# Reading a nanobody interface with a BrnT family toxin

Our starting design is a 118-residue nanobody (VHH), and the prediction finds no convincing way to seat it on its target, a bacterial toxin of the BrnT family. All the structures and binding outcomes here come from computation, and none has been measured.

Target sequence: MSFEYDPQKAKTNQQKHGVSFAEAEMVFFDPLAIHDLDPDSTTEERFIAVGMGNMGSLLVVVYTLRGDIIRLISARRATKQERKTYETGI

Starting design: QVQLQESGGGLVQPGGSLRLSCAASGFTIRAAEMSWVRQAPGEGREWVSSITNGIGMIYYADSVKGRFTIARDNVKNTLYLLMDSLKSDDTAVYYCARRSYSEIEGSWGQGTQVTVSS

Co-folded model of the target and the binder:
Amino acid sequence: MSFEYDPQKAKTNQQKHGVSFAEAEMVFFDPLAIHDLDPDSTTEERFIAVGMGNMGSLLVVVYTLRGDIIRLISARRATKQERKTYETGI
Amino acid sequence: QVQLQESGGGLVQPGGSLRLSCAASGFTIRAAEMSWVRQAPGEGREWVSSITNGIGMIYYADSVKGRFTIARDNVKNTLYLLMDSLKSDDTAVYYCARRSYSEIEGSWGQGTQVTVSS
């Protein structure tokens, strides 16, 4: 499982949301994470993962797939509604 | 509208193999995260395996890794669980499940019984 991202976007994301892309990568090791198509995506196929980071926070990670590589776009903490969806899950 | 129907369970000896199927309707399985979950009598639900939307990242529980294979057929809109080297501990009702970001609760099938006994 390989990751890539724009280093400048990672820095901006940390400043805006307080979430590092290193923490966001950990969501992809949460086997209970929810993965879905990003409902706001119309011109390129983007996905959402809702899962646990390594610091105990539930995160929402927007990503694309480039072959076998996961390209991180953004990461933020989950809302109360998104947490409820995750916790009700399987 | 969303329907999931599991099949392929049965009685098998230890070391045997089974293939479970989950026919899906009302949605396209390639666009969804699909999971297998099992429940033994008197036990809680145990996650077994998932395949994510798109190209499909695949995850297995440690208890089944190397013995079970999740797969999907996008033409038939069907999810599979290929089970090899079955053990008595694998005895359970196996459920197919769909999760969605936009829905609080996922969708489940009726389940198919797998029994591993000598």

Residues are numbered sequentially along each chain, without an antibody numbering scheme. Every substitution is made in the binder and judged against the baseline, meaning the best design so far.

## The CDR2 loop

Q: Would you expect N53W, in CDR2, to help this binder engage the target?

A: No, it is predicted to hinder engagement. A small amide becomes a bulky aromatic ring, but neither design has a dependable pose, so contacts cannot tell us why. The starting design remains the baseline.

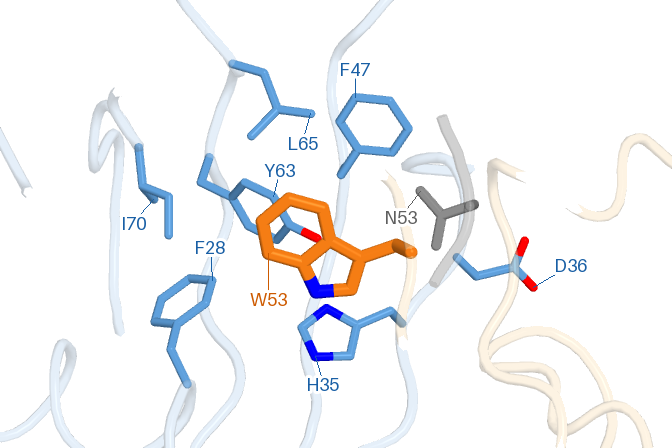
N53W near target F28, H35, F47 and Y63, with the old side chain gray, the new one orange and target residues blue. These views use one predicted model apiece and draw its polar contacts as dashes; a bond that most other predictions lack is treated as absent in the text.

Q: Does binding rise after S50F, in the same loop?

A: No, predicted binding falls. Replacing the small hydroxyl side chain with a phenyl ring leaves the binder's placement unresolved, with no contacts to interpret. We keep S50.

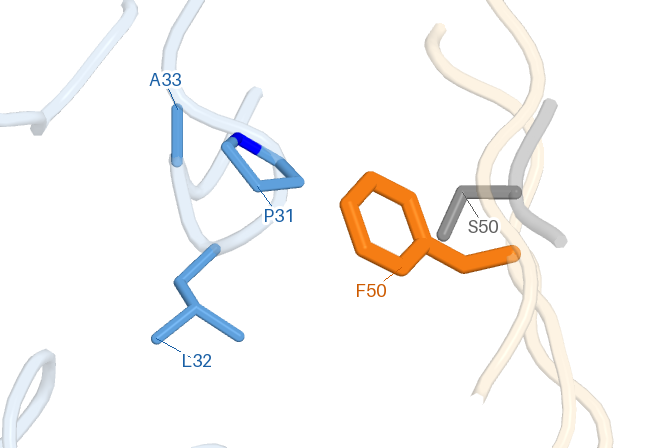
S50F with target P31, L32 and A33.

## CDR3 and CDR1

Q: In your view, does G106P, in CDR3, make the binder stick better?

A: Yes, it improves modelled binding. The binder now takes a definite pose, with P106 resting against I90, the target's last residue. Proline restricts a backbone that glycine leaves flexible, so it may steady the loop while also supplying a nonpolar surface. G106P enters the baseline.

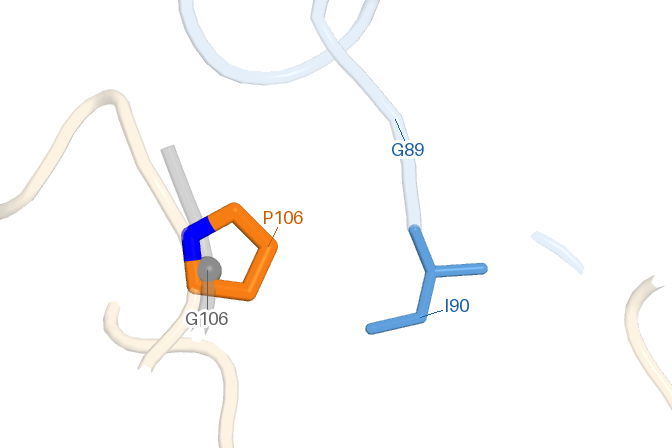
G106P with target G89 and I90.

Q: If A31D were adopted in CDR1, would it be worth keeping?

A: Yes, predicted binding improves with it. Alanine only grazes target D36 and L37, while aspartate lies near target E45, another negative charge. That pairing would ordinarily be unfavorable, so the contacts do not explain the gain. A31D is carried forward.

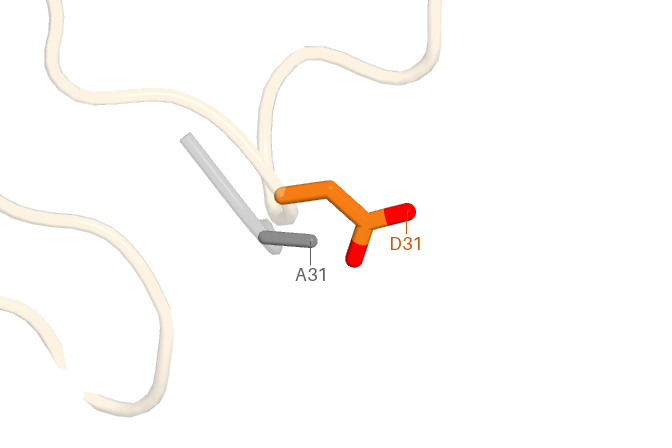
A31D, with no target residue near enough to be drawn.

## Tyrosines in CDR2 and CDR3

Q: Should Y59N, in CDR2, help the binder engage?

A: No, it is expected to hinder engagement severely. Tyrosine hydrogen-bonds to the backbone of target F28 and lies against target P31, whereas the shorter asparagine holds no lasting contact.

Binder W47 also loses target P31 and L32, and binder M57 loses target F28. New contacts from binder N53 to target Y63, and from binder I55 to target F28 and Y63, do not compensate. Y59 seems to help seat its neighbors, and it stays.

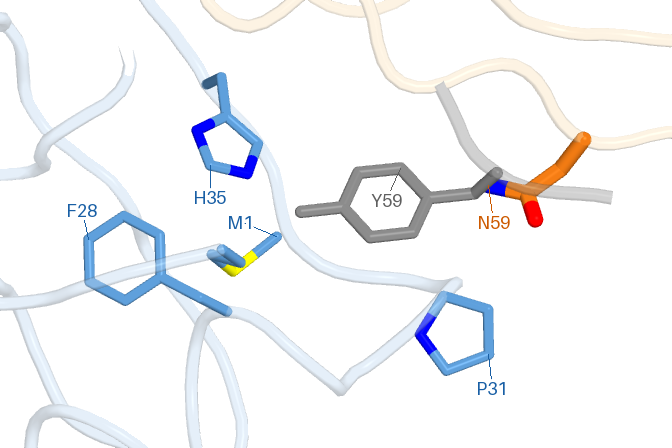
Y59N with target M1, F28, P31 and H35.

Q: Can you determine whether binding rises after Y59F?

A: It falls in the prediction, though less than with asparagine. Phenylalanine keeps the ring against target P31 but has no hydroxyl for the bond to target F28. Among other shifts, binder N53 gains a hydrogen bond to target Y63, while binder M57 loses target Y63 and I70. Ring and hydroxyl both appear to contribute, so we retain tyrosine.

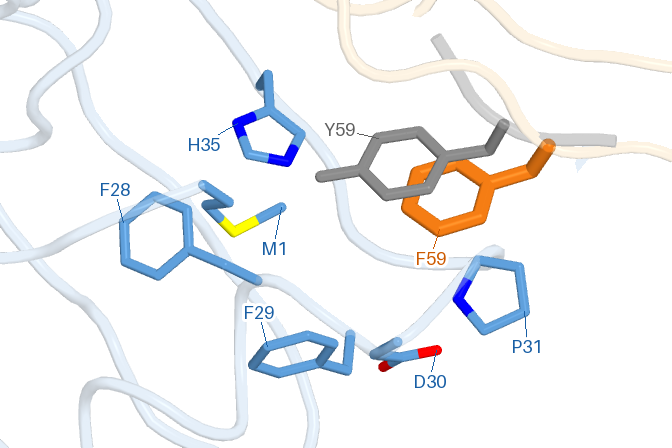
Y59F with target F28, F29, D30 and P31.

Q: What do you think of Y101R, in CDR3: does it make the binder stick better?

A: No, it makes predicted binding far worse. Y101 nestles against target D36, I48, V50 and E82, hydrogen-bonding to E82 and, through its own backbone, to D36. Arginine might seem suited to those acids, yet the design loses its reliable pose. A flexible, charged chain probably cannot replace a ring on this partly hydrophobic patch. Y101 stays.

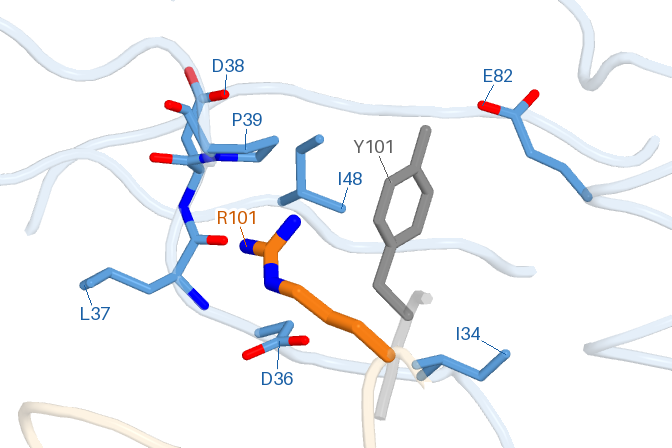
Y101R overlaid on the baseline's pose, with target D36, I48 and E82.

## Further along CDR2 and CDR3

Q: Would I55D, in CDR2, be worth keeping for binding purposes?

A: Yes, computed binding improves. Isoleucine leans on target L65, while aspartate has no persistent partner. The position may be exposed enough to prefer a side chain that interacts well with water, but the contacts alone do not account for the result. I55D joins G106P and A31D in the baseline.

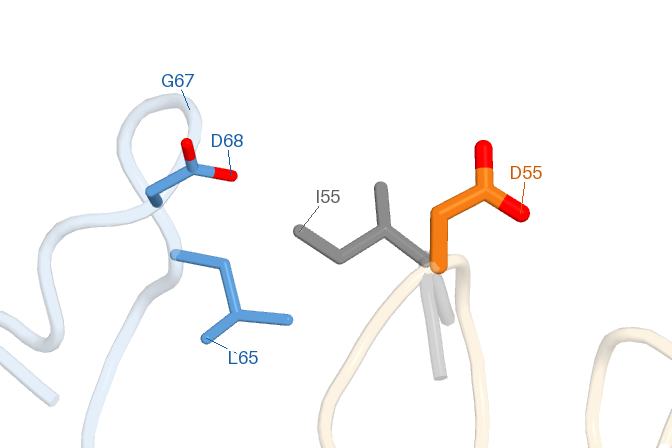
I55D with target L65, G67 and D68.

Q: Would you expect S100N, in CDR3, to aid engagement?

A: No, it is predicted to hinder it greatly. Serine hydrogen-bonds to target D36. Asparagine can also donate hydrogen bonds, but with it the binder can no longer be placed with confidence. Its extra bulk may spoil the geometry beside binder Y101. The baseline is unchanged.

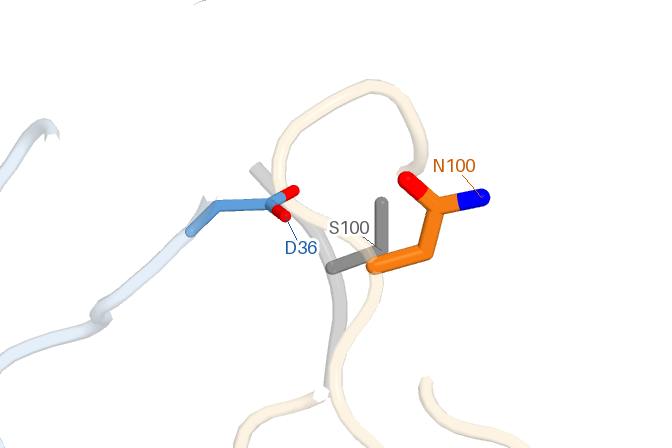
S100N overlaid on the baseline's pose, with target D36.

Q: Does binding rise after S100D?

A: No, modelled binding falls steeply, and again no clear pose emerges. Aspartate would put a negative charge where serine bonds to target D36. Repulsion may contribute, but neutral asparagine also fares badly, so the likelier common requirement is serine's small size and well-placed hydroxyl. We keep S100.

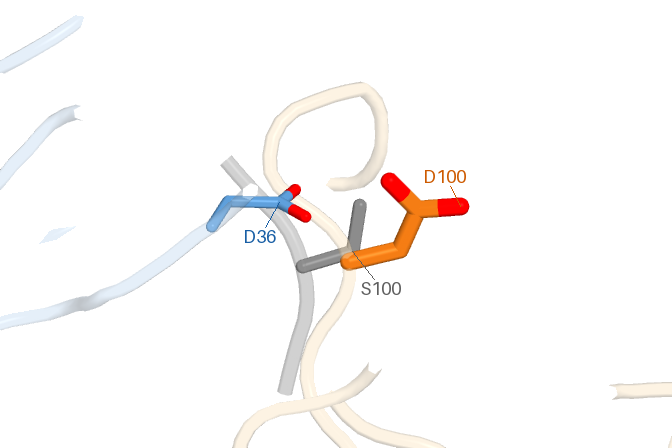
S100D superimposed on the baseline's pose, with target D36.

## CDR1 and the base of CDR3

Q: Would you say E33Y, in CDR1, makes the binder stick better?

A: No, it makes predicted binding worse. Glutamate lies against target H35 and hydrogen-bonds to its backbone. Tyrosine spreads across target A33, I34 and H35, bonding to the backbone of target A33 instead.

Meanwhile, binder R99 trades its bonds to the backbone of target L32 and A33 for target T85 and G89, and binder S35 loses target I90. The ring touches more of the target but seems to displace a better arrangement. E33 remains.

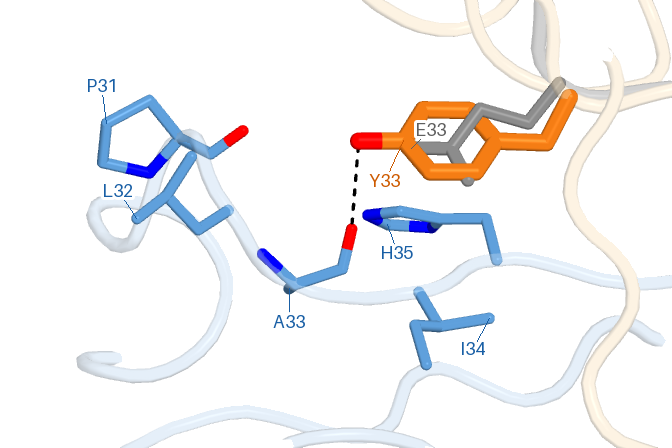
E33Y with target L32, A33, I34 and H35.

Q: If we adopted S35I, also in CDR1, would it earn its place?

A: Yes, binding is predicted to improve. Serine sits against target I90, whereas isoleucine only brushes target G89 and I90, so the benefit may be indirect. Binder E33 gains packing with target I34, binder R99 bonds to the backbone of target G89, and the backbone of binder I104 bonds to target T88.

In exchange, binder A97 and R99 lose target I90, and binder M57 loses target I70. The larger nonpolar side chain may adjust how CDR3 meets the target's tail. S35I enters the baseline.

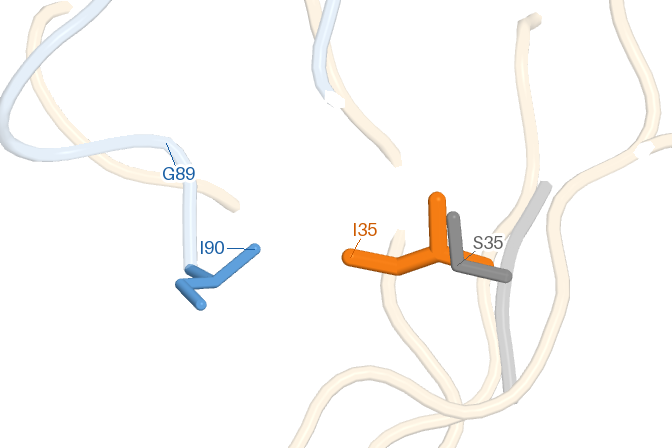
S35I with target G89 and I90.

Q: Do you expect R99K, in CDR3, to help the binder engage?

A: No, modelled engagement weakens. Arginine hydrogen-bonds to the backbone of target L32, A33 and G89, bridging a loop and the tail. Lysine preserves the charge and the packing against target I34 and G89, but bonds only to target L32. Elsewhere, binder Y101 gains target P39 and binder D31 loses target L37. Arginine's branched guanidinium group probably spans a gap that lysine's amine cannot, and we retain it.

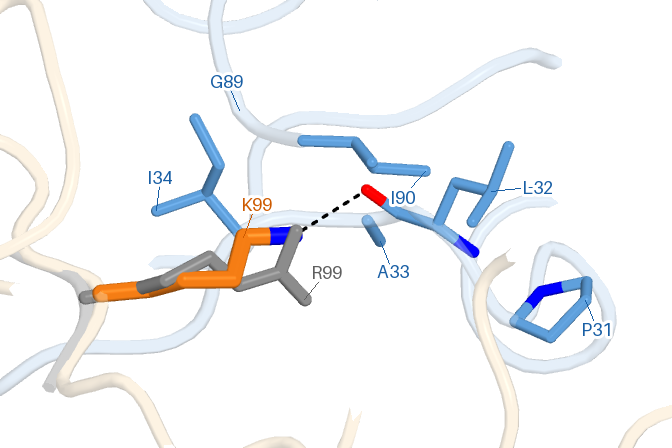
R99K with target L32, A33, I34 and G89.

## The end of CDR2

Q: Can you tell whether binding rises after M57D, in CDR2?

A: Predicted binding falls sharply. Methionine fits against the rings of target F28, H35 and Y63, while aspartate touches only target M1. A short, charged side chain is probably a poor match for this aromatic surface, where it would have to shed water. M57 stays.

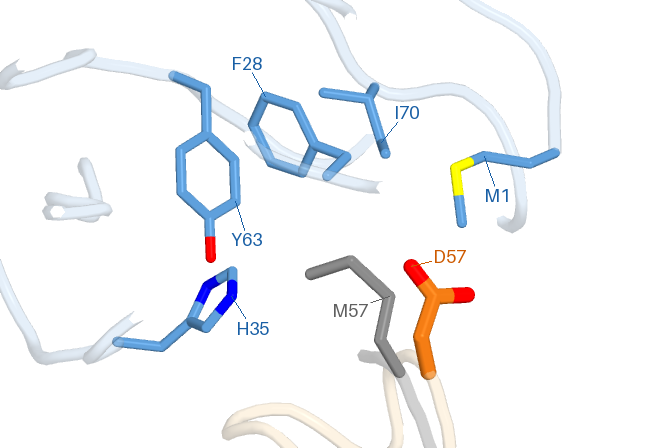
M57D with target M1, F28, H35 and Y63.

Q: What is your view of Y59K: does it make the binder stick better?

A: No, it makes computed binding much worse. Like tyrosine, lysine bonds to the backbone of target F28, and it adds a bond to that of target D30, while binder I104 gains contact with target Q81. However, the packing against target P31 is gone.

Asparagine and lysine both lose that packing and suffer heavily, whereas phenylalanine keeps it and suffers less. This suggests that the ring matters more than the hydrogen bond. The baseline keeps Y59.

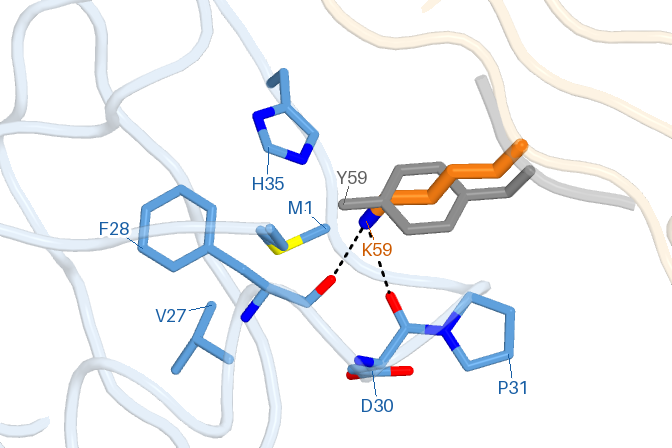
Y59K with target F28, D30 and P31.

## Glutamates in CDR1 and CDR3

Q: Would E33D, in CDR1, be worth adopting?

A: No, predicted binding declines severely. Glutamate lies along target I34 and H35 and bonds to the latter's backbone, but with aspartate the binder has no trustworthy pose. The charge is the same and the chain is one methylene shorter. Taken with E33Y, this points to a need for glutamate's reach and slim shape, so E33 stays.

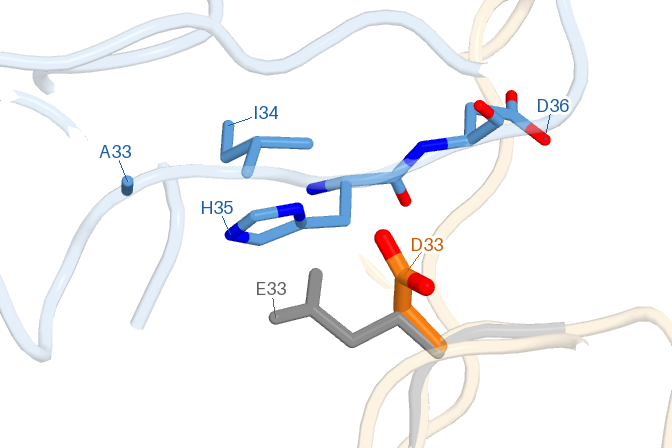
E33D overlaid on the baseline's pose, with target A33, I34, H35 and D36.

Q: Would you expect E105Q, in CDR3, to help engagement?

A: No, predicted engagement seems about the same. Glutamate and glutamine each just skim target T88, suggesting that the charge matters little here. The baseline retains E105.

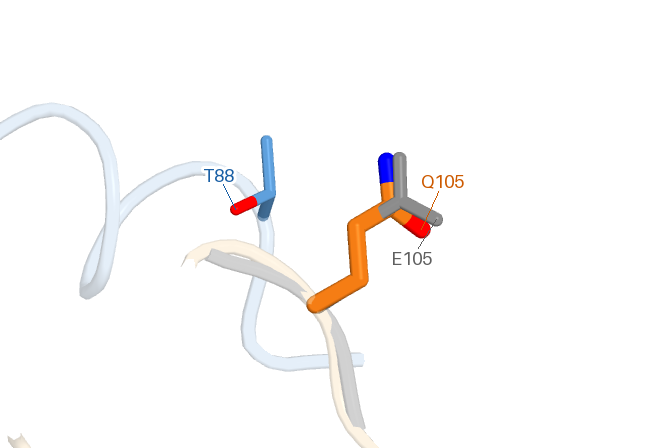
E105Q with target T88.

## The whole interface

The best design carries A31D/S35I/I55D/G106P. It ranks far above the starting design in predicted binding and has a confidently modelled interface.

Final design: QVQLQESGGGLVQPGGSLRLSCAASGFTIRDAEMIWVRQAPGEGREWVSSITNGDGMIYYADSVKGRFTIARDNVKNTLYLLMDSLKSDDTAVYYCARRSYSEIEPSWGQGTQVTVSS

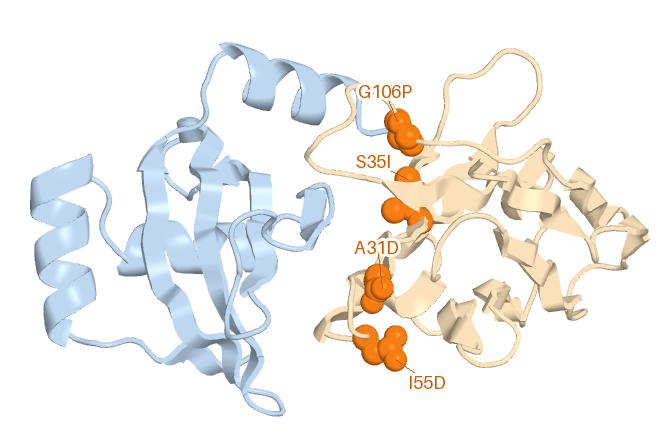
The final complex, with the target pale blue, the binder pale orange and the side chains of A31D/S35I/I55D/G106P as orange spheres.

What does this target want from a binder? Along its stretch from L32 to D36, the predictions favor precisely sized hydrogen-bonding groups, many directed at the backbone. The binder supplies glutamate at 33, asparagine at 53, arginine at 99 and serine at 100. Even the conservative substitutions E33D, R99K and S100N are disfavored.

Around that stretch, the predictions favor aromatic and nonpolar packing. Binder Y59 rests on target P31 and binder Y101 on target I48 and V50, each combining a ring with a hydrogen bond, while binder M57 covers target F28, H35 and Y63. The charged replacements tried at these positions all carry large predicted costs.

At the target's tail, binder P106 lies against target G89 in the final model, and binder framework residues V37, W47 and W108, which are never varied, meet target I90. The predictions prefer proline at binder position 106, isoleucine at 35 and aspartate at 31 and 55, although direct contacts explain little of the last three preferences. Above all, they favor keeping both tyrosine rings, the methionine's nonpolar surface and the exact reach of the central polar side chains, and avoiding swaps that match only charge or polarity.